# Substitutions in a minibinder against nitrite reductase

The target is nitrite reductase from Pseudobdellovibrionaceae, possibly a single domain of it.

Target sequence: MADEKITNSIHRAELKGRDLIEVDLASSPPRLKVIGCADLLALVRAIQTQHGVQPGQWPLPKGTSHSELLVKELILRVQGKWKFPYEHLELCHCRRVETEVVDQAIIAGAHRPEEVSRQTSASTACGTCRPDVEKIIQFRLGSS

Starting binder: SSVDLLDADGNVLIRVYRDKDGEYEVEFLATNSDTKFSFDSSSIREEEVGGETLYVISSENDDGNTVEATYDEDGNLVLLLAFPQ

Co-folded model of the target and the binder:
């Protein structure tokens, strides 16, 4: 049924409380909404101008700024290629740190495990989640 | 605070605001097909994208918040950019 595709037509990537990029693919052409800082707005404007109005056809940004990471996520989600490397809600059990909190810190600039620990408290007790933190960092920053 | 995009008659077409939980919301407040969109030529910018012409309009409120809306030649909204403060 077309109804399931319509309900899955919205894709978004966000840095909560700061930046949001969202696309509604049910429209033709797709409708993009961007709310955030000037860097994110400029990036989306430039990419659309150079590469068209279909986010699934955009080249992946190669940098690691928060804006580039969000646009990269949006593109991959639209292409159906987004495969986040850790699926449990809670990443650090000793400190009760959720995966999303760690990922948001990485998007915001915590690109080394020590910075993630300082901002989130992840891996500051038993340290067993350090490899998963590193995996998420590599996922966000690698090959981009 | 909120940022509004208006038509030539002063009706709000698009409103961008932050809700009580801090999430950004965008409201489309008028029908896109029933209202001719009148532009001040000084506020209209053209973009060439893949052989298509897109029309960009923008608005800024007194607090410095900005909204920019991009439309295709058929009047469809393709991009909304908002910079809240």
């Amino acid at each position: 049924m077309a109804d399931e595709k319509i309900t899955n037509s919205i894709h978004r990537a966000e840095l909560k409380g700061r930046d949001l990029i969202e696309v509604d693919l049910a429209s033709s052409p797709p409708r993009l909404k961007v709310i955030g800082c000037a860097d994110l707005l400029a990036l989306v404007r430039a990419i659309q101008t150079q590469h068209g109005v279909q986010p699934g056809q955009w080249p992946l940004p190669k940098g690691t700024s928060h804006s580039e990471l969000l646009v990269k996520e949006l593109i991959l989600r639209v292409q159906g290629k987004w495969k986040f490397p850790y699926e449990h809600l809670e990443l650090c059990h000793c400190r009760r740190v959720e995966t999303e909190v760690v990922d948001q810190a990485i998007i915001a600039g915590a690109h080394r495990p020590e910075e993630v620990s300082r901002q989130t408290s992840a891996s500051t007790a038993c340290g067993t989640c350090r490899p998963d933190v590193e995996k998420i960092i590599q996922f966000r920053l690698g090959s981009s | 605070s909120s940022v509004d995009l208006l038509d030539a008659d002063g009706n709000v077409l698009i409103r961008v605001y932050r809700d009580k939980d801090g999430e950004y919301e965008v409201e489309f407040l008028a029908t896109n097909s029933d209202t001719k969109f009148s532009f001040d030529s000084s506020s209209i910018r053209e973009e060439e994208v893949g052989g298509e012409t897109l029309y960009v309009i923008s608005s800024e409120n007194d607090d410095g918040n900005t909204v920019e809306a991009t439309y295709d030649e058929d009047g469809n909204l393709v991009l909304l950019l908002a910079f809240p403060q």

All structures and binding outcomes here come from computation, not measurement.

## The binder's last strand and the loop at 50

Q: Binder R18 grazes target G17, L80 forms backbone hydrogen bonds with target L32 and V34, and L81 rests against target V34, L41 and R45. Is R18P+L80I+L81R predicted to bind worse?

A: Yes, worse, and no reliable pose emerges. Arginine at 81 may suit neither the hydrophobic patch nor the positive charge of target R45, though the other substitutions could contribute.

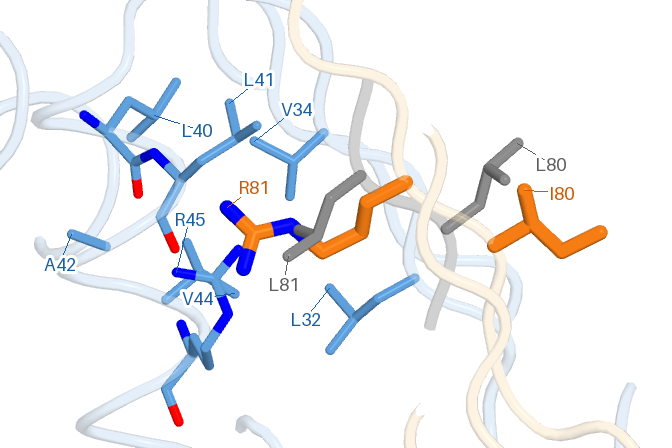
L80I and L81R overlaid on the baseline pose near target L32, V34, L41 and R45, with old side chains gray, new ones orange and target residues blue. Here and below, any dashes link polar atoms that lie close in one sampled model; the text counts only contacts that most of the models share.

Q: Binder G50, in a loop, has no consistent target contact. Would you expect G50Q to help?

A: Yes, predicted binding improves, and this becomes the baseline. Glutamine hydrogen-bonds to the backbone of target H51 and lies against H51 and G52, probably supplying reach that glycine lacks.

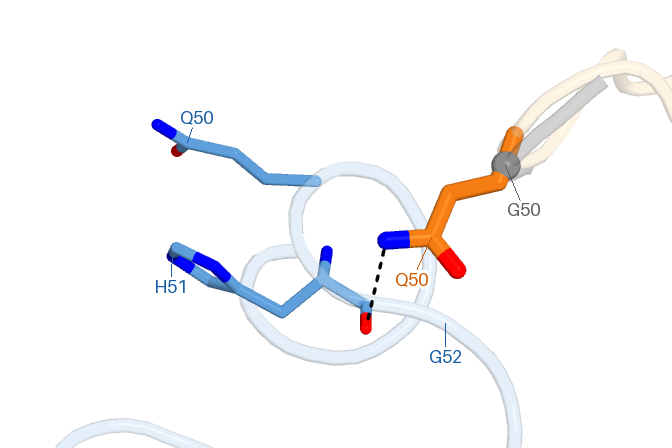
G50Q beside target Q50, H51 and G52.

Q: Binder L77 leans on target R31, and L81 on target V34, L41 and R45. Does L77A+L81F make a weaker binder in the model?

A: Yes, much weaker, with no dependable pose. Alanine may be too short to reach target R31, or phenylalanine too bulky for leucine's site.

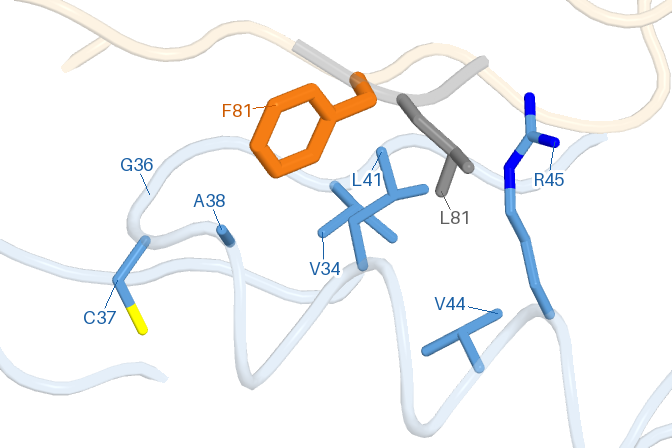
L81F near target V34, L41 and R45.

Q: Binder Y24 touches target I35, Q50 holds target H51 and G52, and L79 meets target L32 and Q48. With Y24E+Q50T+L79G, does predicted binding go down?

A: Yes, sharply, and the pose is uncertain. Losing the aromatic ring at 24 and the leucine at 79 plausibly strips away hydrophobic packing, but the three effects cannot be separated.

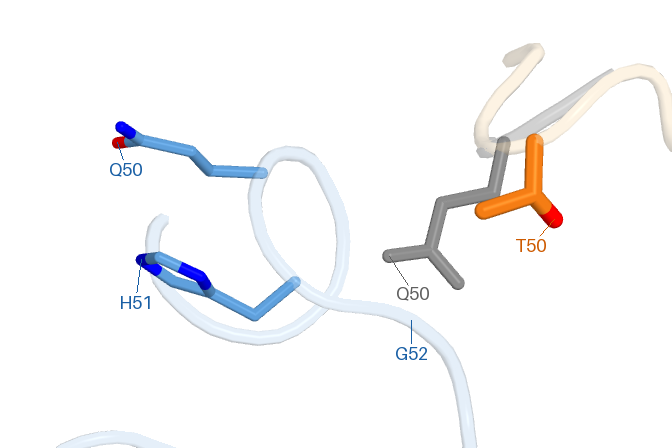
Q50T overlaid on the baseline pose near target Q50, H51 and G52.

## The fourth and last strands

Q: Binder E47, in the fourth strand, makes no lasting target contact. Is E47P expected to bind better or worse than the baseline?

A: Neither, it is about the same, and the baseline stays. Proline brushes target T49, while binder Q50 stops packing against target G52. This peripheral position seems to tolerate even proline's restricted backbone.

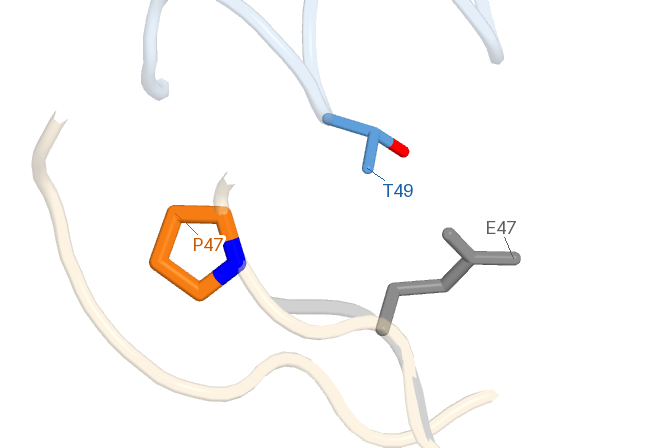
E47P near target T49, with the old binder overlaid on the new pose.

Q: Binder V78 pairs its backbone with target L32 and touches target V53. L81 covers target V34, L41 and R45, and F83 contacts target C37 and A38. Would V78L+L81F+F83A hold the modelled target more firmly?

A: No, far less firmly, and without a convincing pose. L81F now appears in two large losses, suggesting a poor fit for the ring, although neither variant tests it alone.

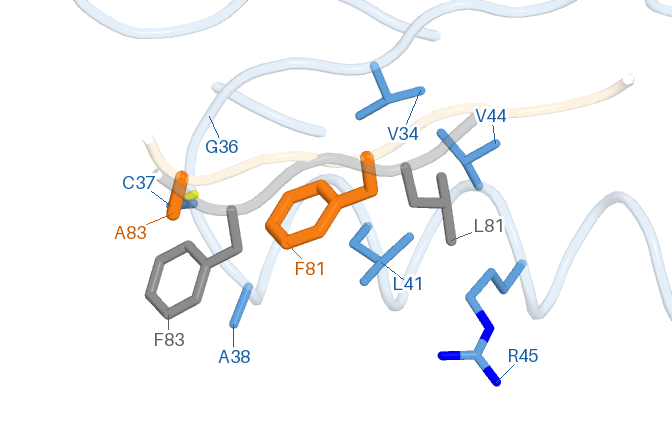
L81F and F83A near target V34, C37, A38, L41 and R45.

Q: Binder E47 has no regular partner, and L79 contacts target L32 and Q48. A82 touches target I35 and forms backbone hydrogen bonds with target V34 and G36. Is E47Y+L79Q+A82R predicted to bind worse?

A: Yes, far worse, with no trustworthy placement. A polar amide at 79 may weaken hydrophobic packing, and a long arginine at 82 may crowd the paired strands.

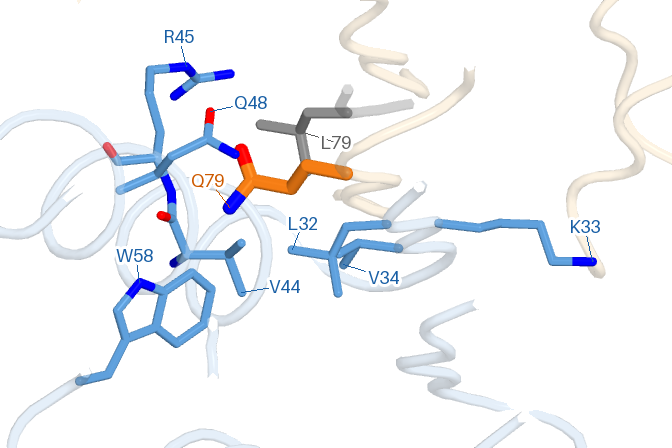
L79Q overlaid on the baseline pose near target L32, V34 and Q48.

## The helix and the strands facing the target

Q: Neither binder F37, in the helix, nor E46, in the fourth strand, steadily touches the target. Would you expect F37K+E46K to help?

A: Yes, the predicted gain is large, and both substitutions join the baseline. Neither lysine makes a steady contact, but binder E23 gains a salt bridge with target R12. The added positive charge may act indirectly; the contacts do not explain how.

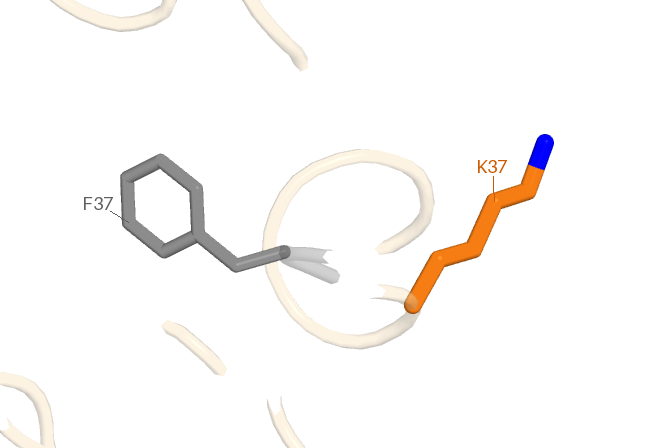
F37K, with the old binder overlaid on the new pose and no target residue close enough to draw.

Q: Binder L79 sits against target L32 and Q48, and L81 against target V34, L41 and R45. Does L79G+L81I weaken computed binding?

A: Yes, greatly, leaving no reliable pose. Glycine removes a packing side chain and tends to destabilize strands. Isoleucine remains hydrophobic, but branches closer to the backbone and may fit differently.

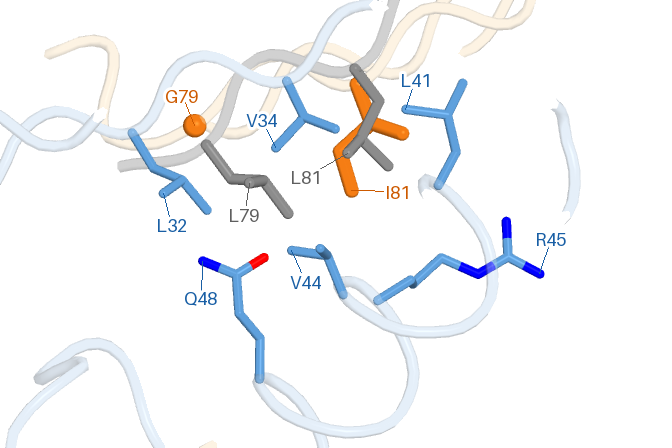
L81I and L79G near target L32, V34, L41, R45 and Q48.

Q: Binder E68 forms a salt bridge with target R45, and L77 touches target R31. With E68W+L77H, does predicted binding go down?

A: Yes, steeply, and the model cannot place the binder with confidence. Tryptophan cannot form the salt bridge, and histidine may pack less well along the hydrocarbon stem of target R31. Either could matter.

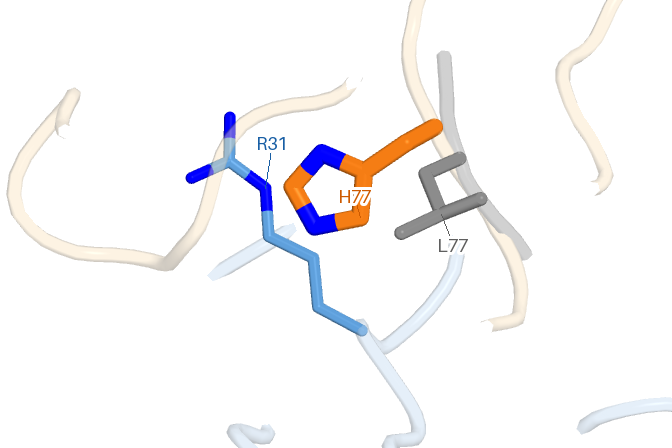
L77H beside target R31.

## The rim and the ends of the last strand

Q: Binder E25 and S33 lack steady target contacts, while P84 rests on target I35. Is E25R+S33E+P84L expected to bind better or worse than the baseline?

A: Better, and all three carry forward. R25 and E33 also lack steady contacts, and L84 only skims target I35. Elsewhere, binder V16 now packs against target I35 and Y24 hydrogen-bonds to the backbone of target R18, while F83 stops packing against target C37. The binder may settle differently, but no single substitution can take the credit.

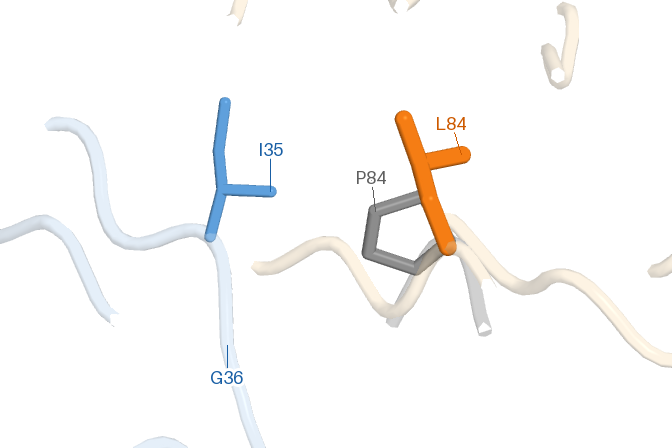
P84L near target I35 and G36.

Q: Binder Q50 holds target H51 and G52. V78 touches target P29 and V53 and pairs with target L32, while F83 grazes target G36, C37 and L41. Would Q50S+V78T+F83H hold the modelled target more firmly?

A: No, about as firmly, so the baseline stands. T78 keeps valine's contacts, probably through its similar shape. S50 loses the hydrogen bond, while H83 makes one to the backbone of target G36. Binder V16 leaves target I35, and E23 is no longer near the like-charged target E14. Gains and losses may cancel.

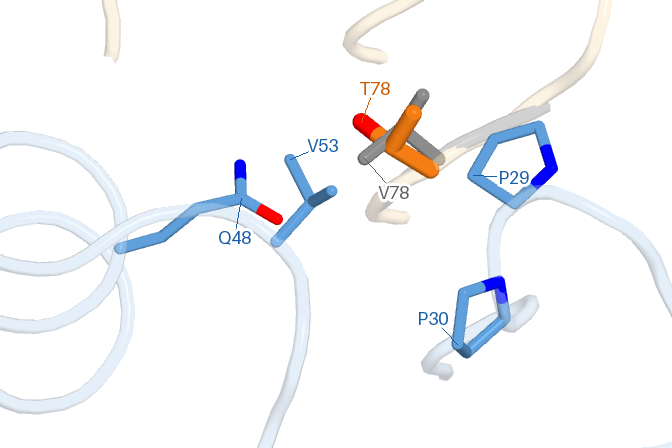
V78T near target P29, P30, Q48 and V53.

Q: Binder V26 lies against target K33. Is V26A predicted to bind worse?

A: No, about equally, and it is not adopted. Alanine only just reaches target K33. Binder Y24 gains packing with target R18, while F28 loses it with target R31. Close packing at 26 appears dispensable.

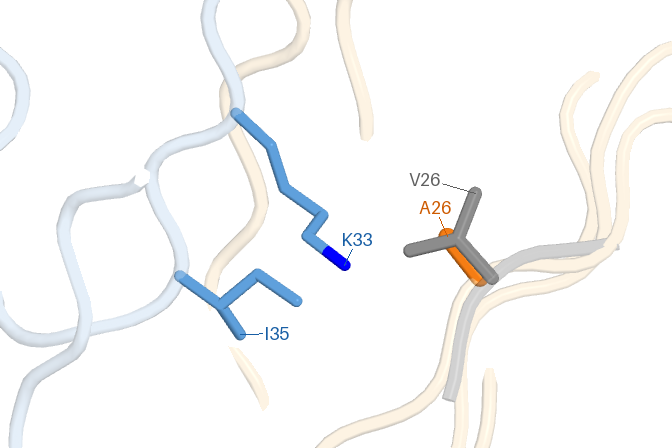
V26A near target K33 and I35.

## Around target L32 and H51

Q: Binder Q50 hydrogen-bonds to target H51 and touches G52, and L79 contacts target L32 and Q48. Would you expect Q50G+L79F to help?

A: No, predicted binding falls a long way. F79 keeps both partners, but G50 has no steady contact. Binder V49, N76 and V78 lose target G52, P29 and V53 respectively, though F83 regains target C37. Reversing G50Q probably costs something, and the larger ring may also displace this side of the binder.

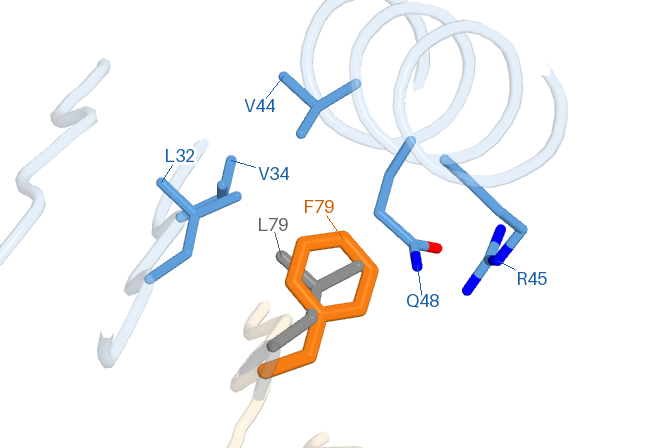
L79F near target L32, V34 and Q48.

Q: Binder V26 touches target K33, Q50 holds target H51 and G52, and L54 brushes target Q48 and V53. Does V26L+Q50V+L54F weaken computed binding?

A: No, it is essentially unchanged, and the baseline stays. L26 keeps target K33, V50 touches target H51 without the hydrogen bond, and F54 meets target V53. Binder V49 gains target T49, and L84 replaces V16 against target I35. Added packing may offset the lost bond.

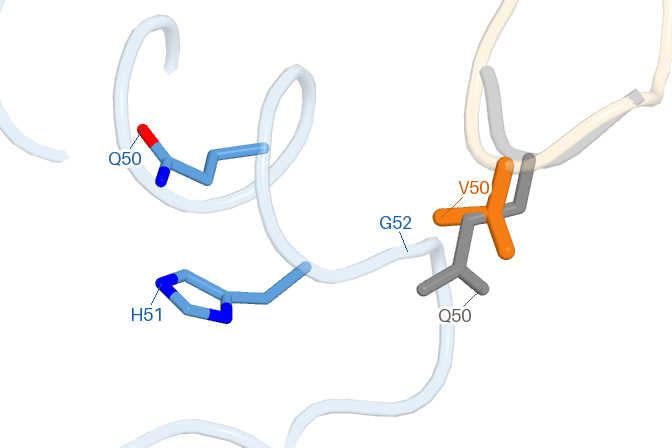
Q50V beside target Q50, H51 and G52.

Q: Binder E68 forms its salt bridge with target R45, and N76 touches target P29. L80 pairs with target L32 and V34 and lies against K33. With E68L+N76D+L80G, does predicted binding go down?

A: Yes, heavily, with no dependable pose. Leucine cannot keep the salt bridge, and glycine may loosen the strand pairing, though N76D could also contribute.

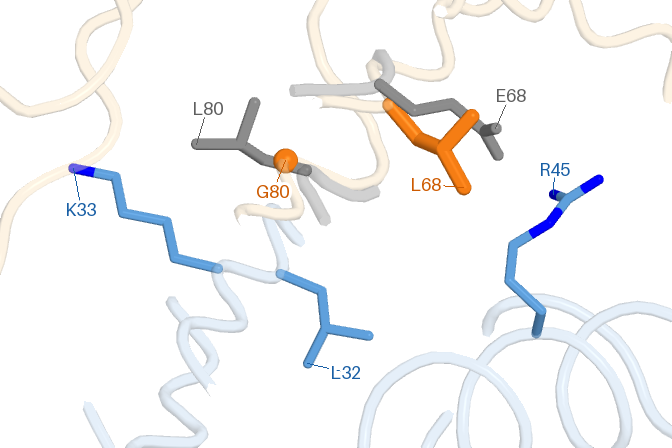
L80G and E68L near target L32, K33 and R45.

## The whole interface

The best design carries E25R+S33E+F37K+E46K+G50Q+P84L. It has a confidently modelled interface and is predicted to bind far better than the starting binder.

Final binder: SSVDLLDADGNVLIRVYRDKDGEYRVEFLATNEDTKKSFDSSSIRKEEVQGETLYVISSENDDGNTVEATYDEDGNLVLLLAFLQ

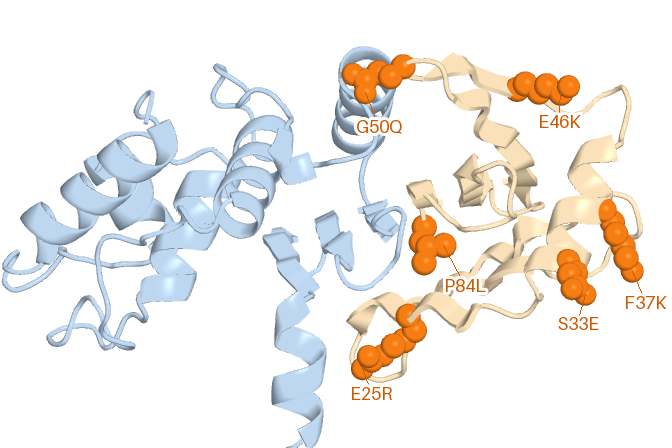
The final complex, with the target pale blue, the binder pale orange and side chains that differ from the start as orange spheres.

The predictions favor a binder strand, residues 78 to 82, whose backbone pairs with target L32, V34 and G36. Leucine at 79 meets target L32 and Q48, and leucine at 81 covers target V34, L41 and R45. Every variant altering 79, 80, 81 or 82 loses predicted binding, always alongside other substitutions. Keep these three leucines and the small alanine, and be wary of glycine, charge or extra bulk there.

Around this strand, the models favor an acidic residue at 68 facing target R45, leucine at 77 against target R31, and the Y24 ring against target L20 and I35, though none is tested alone. At 50, glutamine is predicted to beat glycine, with serine and valine tolerated in combination. Position 78 appears to accept valine or threonine, and 26, 47 and 83 allow some variety. The lysines at 37 and 46, and the trio R25, E33 and L84, are favored as sets, although they make little direct contact with the target.